Side-chain replacements in a minibinder against carbon monoxide dehydrogenase

Target, carbon monoxide dehydrogenase (possibly a single domain of it): MQFAGQEQVQAPPAVVWAFVQDPQRVAACLPGVQDVQVVGPGELEVTVPLQAGLLRGSLKARVQIVPDEAAGQVHVRIQGGGLGSTLAVNAGANVVDTGDGQTRLDWQGAADLGGPLAKVGGKAMEPRVQSLIARTFRNMSAQIAAGSRLA

Starting design, a helical minibinder of 81 residues: SREEEELEYIEELVRNGEEFIRNGDFPAAGMIGILIHMAVEENAEVEDEEFRRRSREALRLARRHVAAYLAFRRRERRRNQ

Structure prediction before any mutation:
Amino acid sequence: MQFAGQEQVQAPPAVVWAFVQDPQRVAACLPGVQDVQVVGPGELEVTVPLQAGLLRGSLKARVQIVPDEAAGQVHVRIQGGGLGSTLAVNAGANVVDTGDGQTRLDWQGAADLGGPLAKVGGKAMEPRVQSLIARTFRNMSAQIAAGSRLA
Amino acid sequence: SREEEELEYIEELVRNGEEFIRNGDFPAAGMIGILIHMAVEENAEVEDEEFRRRSREALRLARRHVAAYLAFRRRERRRNQ
């Protein structure tokens, strides 16, 4: 499935670039993430616990965040799964200077689902994935703006 | 409304889960049950009585979807020993 969107950030590009240099802060913007561990440069493991009736489990993912300021882009790769399902995400954002001390993030990407989750179907899942990604960027925009006032 | 859209999503998931049960696709039914649990939890603050009533019914069905998957998973472990 494919997804795209935009998010306005109330901070200049330099502040955005400083924020994305800390992949742990970027990963913490994912809704529902509770355990984030650094496993290498720009590389994290995240765990999302799941509870559904008598079922207990977790989703585990490896996240790679690669800023490329020279190209004006941030690349993100996610590979993970749990409970017999798999998820692979290849995403990115263009960091666009809109002038007036603000930045626009033009984000896009693709997700591939495997196992039982893939059988739920793209039509049912696409709005949820789009919403999750949009919320992540909204959280990031809020965190960047808050940090700008403190800096 | 956003609440109506969320109920339509939840209830579509219920229908999909019932179909997976009928077709014997218990892993897919289990995943549907998980998704219903997540959607109900994301809307736990909604106070509308009709929304709450229909969400409780959906969650009751979702627990059955999960239970069917757990039973299937137990049978599969026995066969693979």
């Amino acid at each position: 499935m494919q997804f795209a969107g935009q998010e306005q950030v109330q901070a200049p590009p330099a502040v955005v670039w400083a924020f994305v240099q800390d992949p742990q802060r970027v990963a913490a913007c994912l809704p529902g993430v509770q355990d984030v561990q650094v496993v290498g440069p720009g590389e994290l493991e995240v765990t999302v616990p799941l509870q559904a009736g008598l079922l207990r489990g977790s989703l585990k993912a490896r996240v790679q965040i690669v800023p490329d300021e020279a190209a004006g882009q941030v690349h993100v790769r996610i590979q993970g799964g749990g409970l017999g399902s798999t998820l692979a995400v290849n995403a990115g954002a263009n960091v666009v200077d809109t002038g007036d001390g603000q930045t626009r993030l033009d984000w896009q990407g693709a997700a591939d689902l495997g196992g039982p989750l893939a059988k739920v179907g793209g039509k049912a899942m696409e709005p949820r994935v789009q919403s999750l990604i949009a919320r992540t960027f909204r959280n990031m925009s809020a965190q960047i703006a808050a940090g700008s006032r403190l800096a | 409304s956003r609440e109506e859209e969320e109920l339509e999503y939840i209830e579509e998931l219920v229908r999909n889960g019932e179909e997976f049960i009928r077709n014997g696709d218990f892993p897919a039914a289990g995943m549907i049950g998980i998704l219903i649990h997540m959607a109900v939890e994301e809307n736990a603050e909604v106070e509308d009585e009709e929304f709450r009533r229909r969400s409780r019914e959906a969650l009751r069905l979702a627990r059955r979807h999960v239970a069917a998957y757990l039973a299937f998973r137990r049978r599969e472990r026995r066969r693979n020993q």

The site on the target had a strand and loop region, made up of Leu50 through Leu55 together with Leu83 and Ser85, and a helical region. The latter presented nonpolar Pro116, Leu117, Val120, Ala124 and Met125 alongside positively charged Lys119, Arg128 and Arg135. In the starting design, the binder's first helix faced the helical region, its third faced target Leu54 and Leu55, and its second reached both regions.

All structures and outcomes here came from computational prediction, and none was measured in an experiment. Each candidate was made from the best design so far and compared with it.

Following Y9F, the complex showed essentially unchanged predicted binding. Tyr9, in the binder's first helix, rested against target Arg128, and Phe9 kept that contact while also reaching target Ala124. Both offer an aromatic ring to the long arginine side chain, so the hydroxyl probably contributed little. The replacement was not kept.

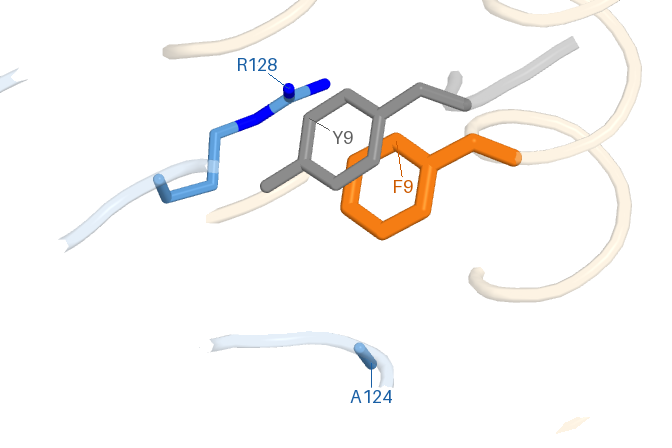
Y9F with target Ala124 and Arg128, showing the old side chain in gray, the new one in orange and the target's residues in blue. Only one of the repeated predictions is pictured each time, with dashes for its possible hydrogen bonds; some don't hold up in repeat predictions, and the text doesn't count them.

With G33A, the modelled complex seemed more tightly bound, and this candidate became the best design so far. Gly33, in the binder's second helix, had no consistent contact with the target, and Ala33 only grazed target Ala52. Meanwhile, binder Ile34 lost target Ala52 and binder Leu70 lost target Leu55, so the contacts did not explain the gain. Alanine favors a helix much more than glycine does and may have steadied this one.

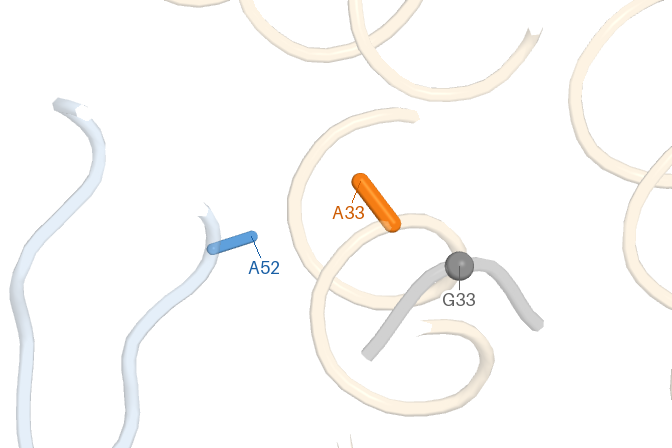
G33A beside target Ala52.

With V66M, the binder was predicted to hold the target far less tightly. Val66, in the binder's third helix, lay against target Ala52 and Leu55. Met66 retained only Leu55, and binder Tyr69 lost its own contact with that leucine. The longer, more flexible methionine may have disrupted a close fit that compact valine allowed.

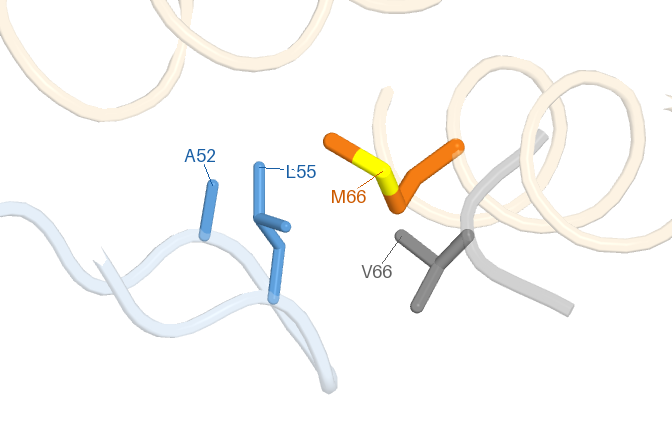
V66M with target Ala52 and Leu55.

Following A28L, predicted binding was severely impaired. Ala28, early in the binder's second helix, just brushed target Pro116. The leucine candidate could not be placed reliably on the target, so its contacts were unknown. One possibility is that a branched side chain did not fit where the binder approached the target's helical region.

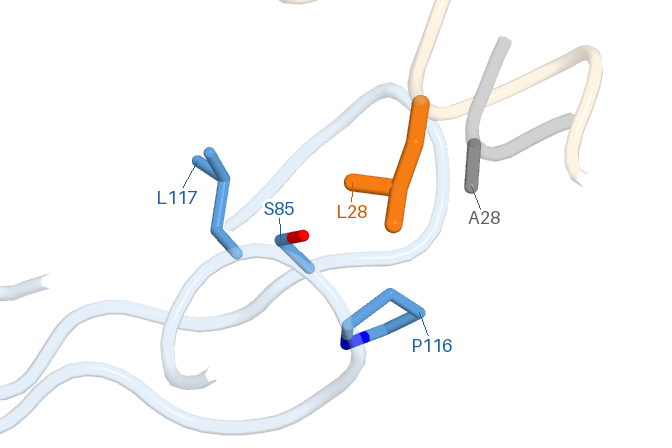
A28L with target Ser85, Pro116 and Leu117.

With H37F, the complex seemed more loosely bound in the prediction. His37, in the binder's second helix, leaned on target Ala52, while Phe37 touched both Ala52 and Gly53. Phenylalanine keeps a flat ring but lacks histidine's hydrogen-bonding nitrogens, which may have made it a poorer neighbor for the accessible backbone of these small target residues.

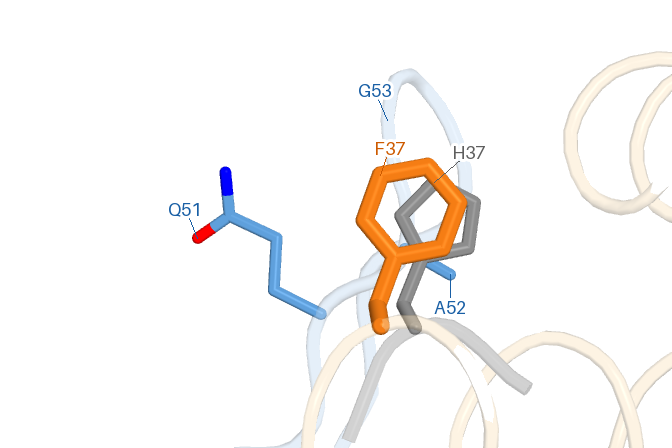
H37F near target Gln51, Ala52 and Gly53.

With A33Y, the binder was expected to bind less tightly. In place of alanine's light touch on target Ala52, Tyr33 lay across target Gly53, Leu54 and Leu55 and formed a hydrogen bond to the Leu54 backbone. Binder Ile34 regained target Ala52, and binder Val66 shifted from that residue to target Leu54. The rearrangement suggests that accommodating the large ring cost more than its new contacts returned. Ala33 stayed in the binder.

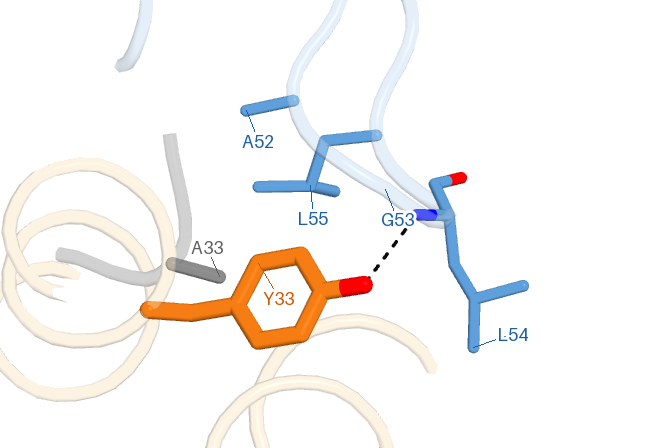
A33Y alongside target Ala52, Gly53, Leu54 and Leu55.

Following H37N, the complex showed about the same computed binding. Like histidine, binder Asn37 sat against target Ala52, and it also made a hydrogen bond to the backbone of target Gln51. Taken with the phenylalanine result, this suggests that polarity mattered more here than an aromatic ring. The new bond brought no clear advantage, and the binder kept His37.

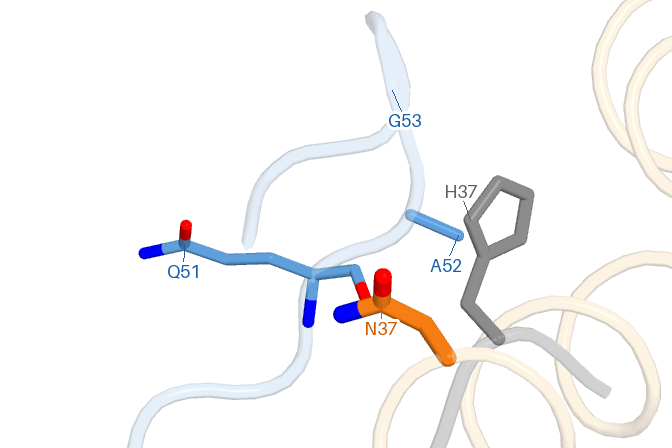
H37N with target Gln51, Ala52 and Gly53.

With I34Y, the modelled complex seemed more loosely held together. Ile34, in the binder's second helix, nestled among target Leu50, Leu55 and Leu83. Tyr34 kept those partners, extended to target Gln51, Ala52 and Arg56, and hydrogen-bonded to the backbone of target Arg56 and Gly57. Binder His37 also gained a hydrogen bond to the backbone of target Gly53. These added contacts did not explain the decline, though a rigid ring with a polar tip may have suited the leucine cluster less well than isoleucine.

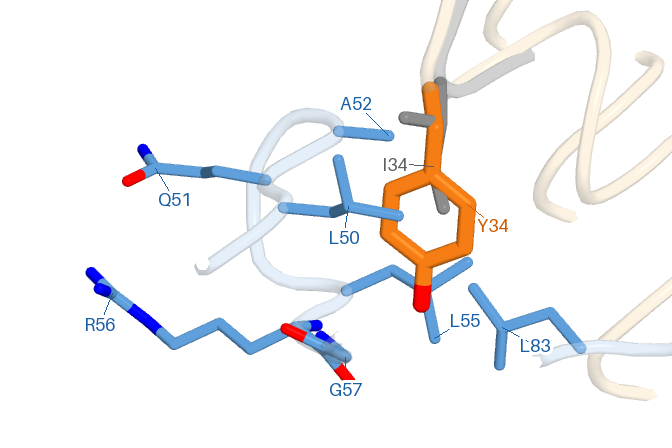
I34Y among target Leu50, Gln51, Ala52, Leu55, Arg56, Gly57 and Leu83.

With I34A, the binder appeared in the prediction to grip the target less tightly. Ala34 still reached target Leu50 but fell short of Leu55 and Leu83, probably leaving part of the hydrophobic cluster uncovered. Both a larger and a smaller side chain had now fared worse than isoleucine.

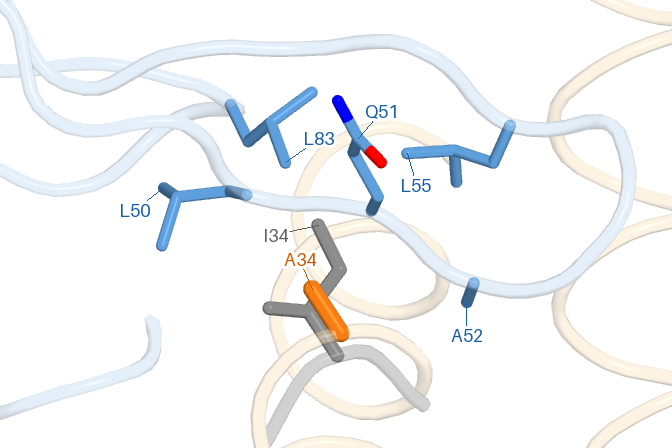
I34A with target Leu50, Gln51, Ala52, Leu55 and Leu83.

Following M31D, computed binding fell sharply. Met31, in the binder's second helix, had rested on target Pro116 and Leu117, whereas the aspartate candidate yielded no trustworthy arrangement of the complex. Aspartate is short and charged, so it would probably both lose methionine's packing and pay a penalty for shedding water against this nonpolar surface.

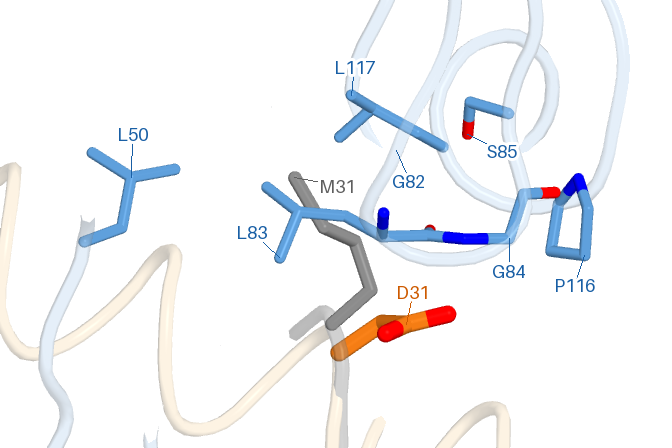
M31D with nearby target residues, including Leu50, Leu83, Ser85, Pro116 and Leu117.

With Y69F, the modelled complex seemed about as tightly bound as before. Tyr69, in the binder's third helix, lay against target Leu55, and Phe69 did the same. The ring apparently supplied the contact without help from the hydroxyl. The binder retained tyrosine.

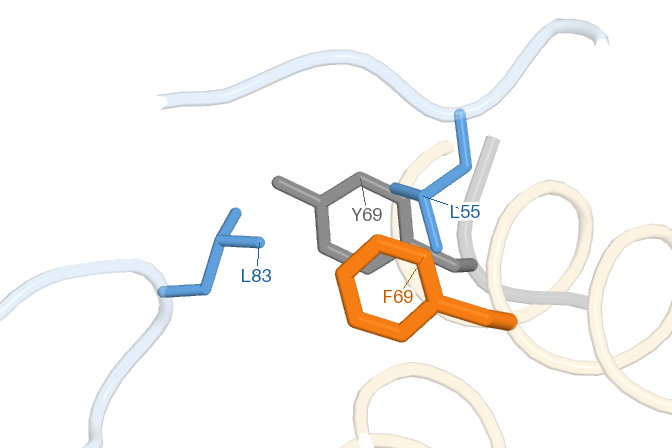
Y69F near target Leu55 and Leu83.

With D25I, the binder was predicted to bind more weakly. Asp25, in the loop between the binder's first and second helices, formed a salt bridge with target Lys119, which Ile25 exchanged for packing against target Pro116. Binder Phe20 likewise moved from Lys119 to Pro116, and binder Met31 lost its contact with that proline. Binder Pro27 and Tyr69 both picked up target Leu83. The new nonpolar contacts seemingly did not make up for the charge pair and the packing that went with it.

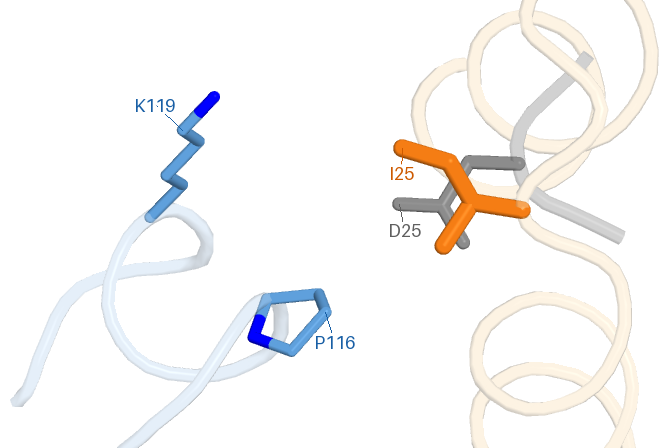
D25I beside target Pro116 and Lys119.

Following E6D, predicted binding was effectively unchanged. Glu6, in the binder's first helix, made a salt bridge with target Arg128, and Asp6 preserved it despite being a methylene group shorter. The pairing appeared to tolerate either length of acidic side chain, and the binder kept Glu6.

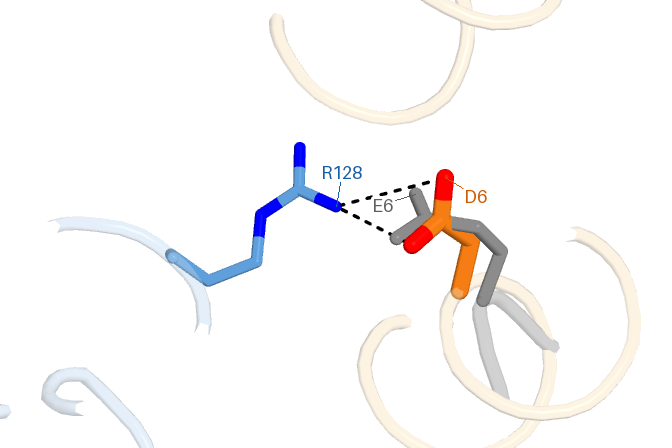
E6D with target Arg128, the old binder superimposed on the new pose.

With A28Y, the computed complex seemed more loosely bound. Where binder Ala28 had only skimmed target Pro116, Tyr28 pressed against target Gly115, Pro116 and Lys119, and the salt bridge from binder Asp25 to that lysine disappeared. The ring may have intruded on the charge pair. Both larger side chains tried here did worse than alanine, although size alone could not explain why leucine did the greater harm.

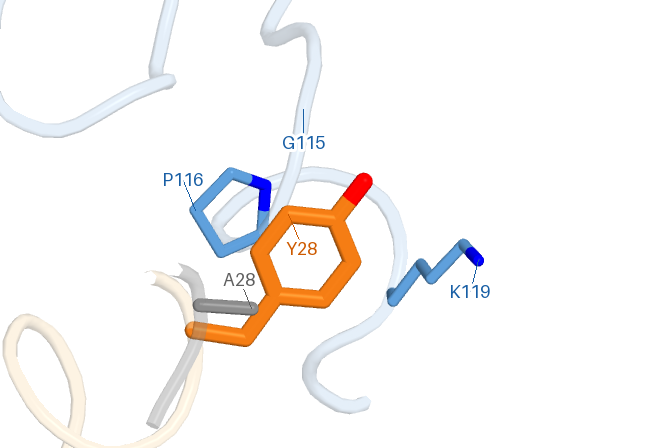
A28Y with target Gly115, Pro116 and Lys119.

With H37I, the binder was expected to bind much less tightly. Binder His37 had contacted target Ala52, but the placement of the isoleucine candidate was too uncertain to assign contacts. Like phenylalanine, isoleucine has no polar group to offer the nearby backbone, and its branching close to the helix may have added a steric problem. This was consistent with asparagine being the only tolerated replacement at the position.

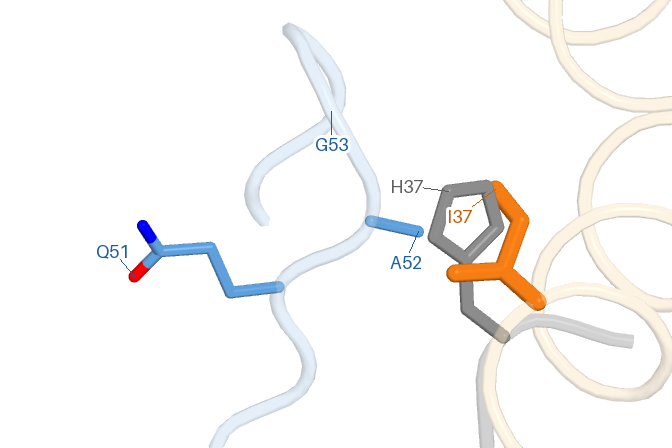
H37I beside target Gln51, Ala52 and Gly53.

Following I32A, the complex showed greatly improved predicted binding, and this candidate, which also carried G33A, became the best design so far. Ile32, in the binder's second helix, had sat against target Val120. Ala32 maintained that contact, and neighboring binder Met31 now reached Val120 as well. The smaller side chain plausibly let the helix settle more snugly against the target, and alanine's preference for helices may also have helped.

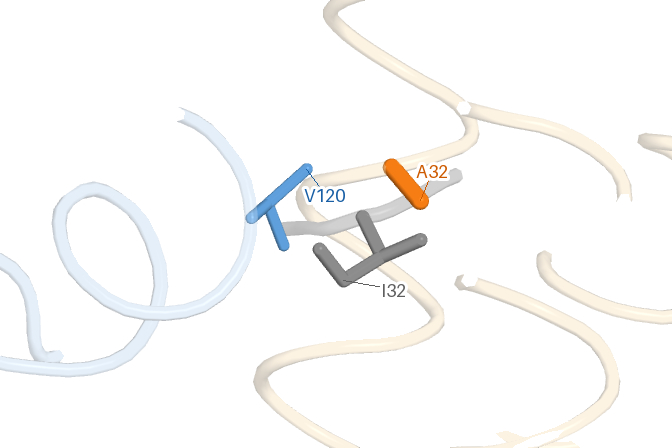
I32A next to target Val120.

With I34H, the binder's predicted hold on the target weakened. In the best design so far, Ile34 touched target Leu50, Gln51 and Leu55, and His34 kept these and added target Arg56. Binder Met31 gained target Leu83, but binder Pro27 parted from target Pro116, binder Leu70 left target Leu54, and binder Glu42 lost a salt bridge with target Arg135. As with tyrosine, a ring bearing polar atoms may have fitted poorly among the leucines, and the scattered losses suggest that the binder shifted as a whole. The replacement was not kept.

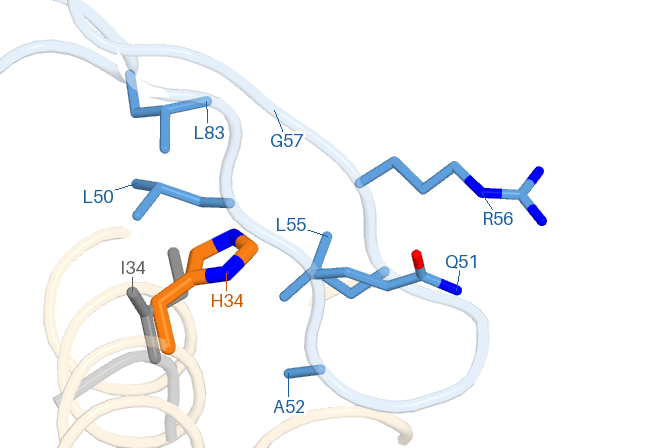
I34H among target Leu50, Gln51, Ala52, Leu55, Arg56, Gly57 and Leu83.

The best design overall was I32A/G33A. It ranked far above the starting design in predicted binding, and its interface was modelled with confidence.

Final sequence: SREEEELEYIEELVRNGEEFIRNGDFPAAGMAAILIHMAVEENAEVEDEEFRRRSREALRLARRHVAAYLAFRRRERRRNQ

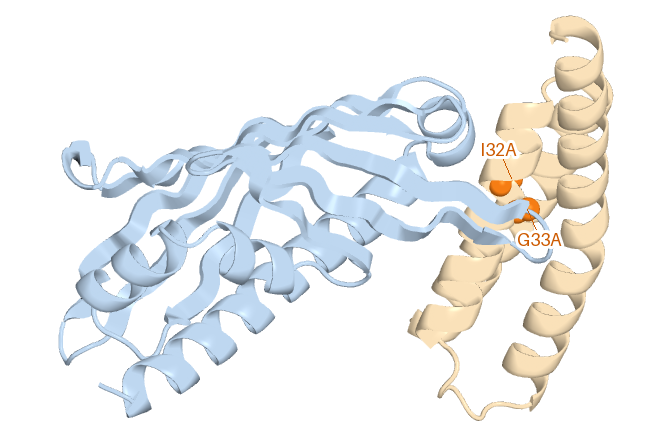
The whole final complex, with the target in pale blue, the binder in pale orange and the side chains changed by I32A/G33A as orange spheres.

Overall, the predictions favored a binder whose second helix laid closely fitting nonpolar side chains across both regions of the site. Binder Met31 covered target Pro116, Leu117 and Val120, and binder Leu35, which was never varied, met target Leu117, Val120 and Met125. Binder Ile34 suited the patch around target Leu50 and Leu55 better than alanine, tyrosine or histidine did. Around these residues, alanine was the preferred choice among those tried at binder positions 28, 32 and 33, while position 37 did best with polar histidine or asparagine beside target Ala52.

Toward the edges, the predictions favored compact Val66 in the binder's third helix and binder Asp25 paired with target Lys119. Either acidic residue served at binder position 6 opposite target Arg128, and either tyrosine or phenylalanine served at positions 9 and 69. Binder Glu42, also never varied, paired with target Arg128 and Arg135. The changes to avoid in the binder were bulk at 28, 32 or 33, a short charged residue at 31, a ring or a truncation at 34, a nonpolar residue at 25 or 37, and the longer methionine at 66. Additional contacts were a poor guide on their own, since several candidates that touched more of the target were predicted to bind it less well.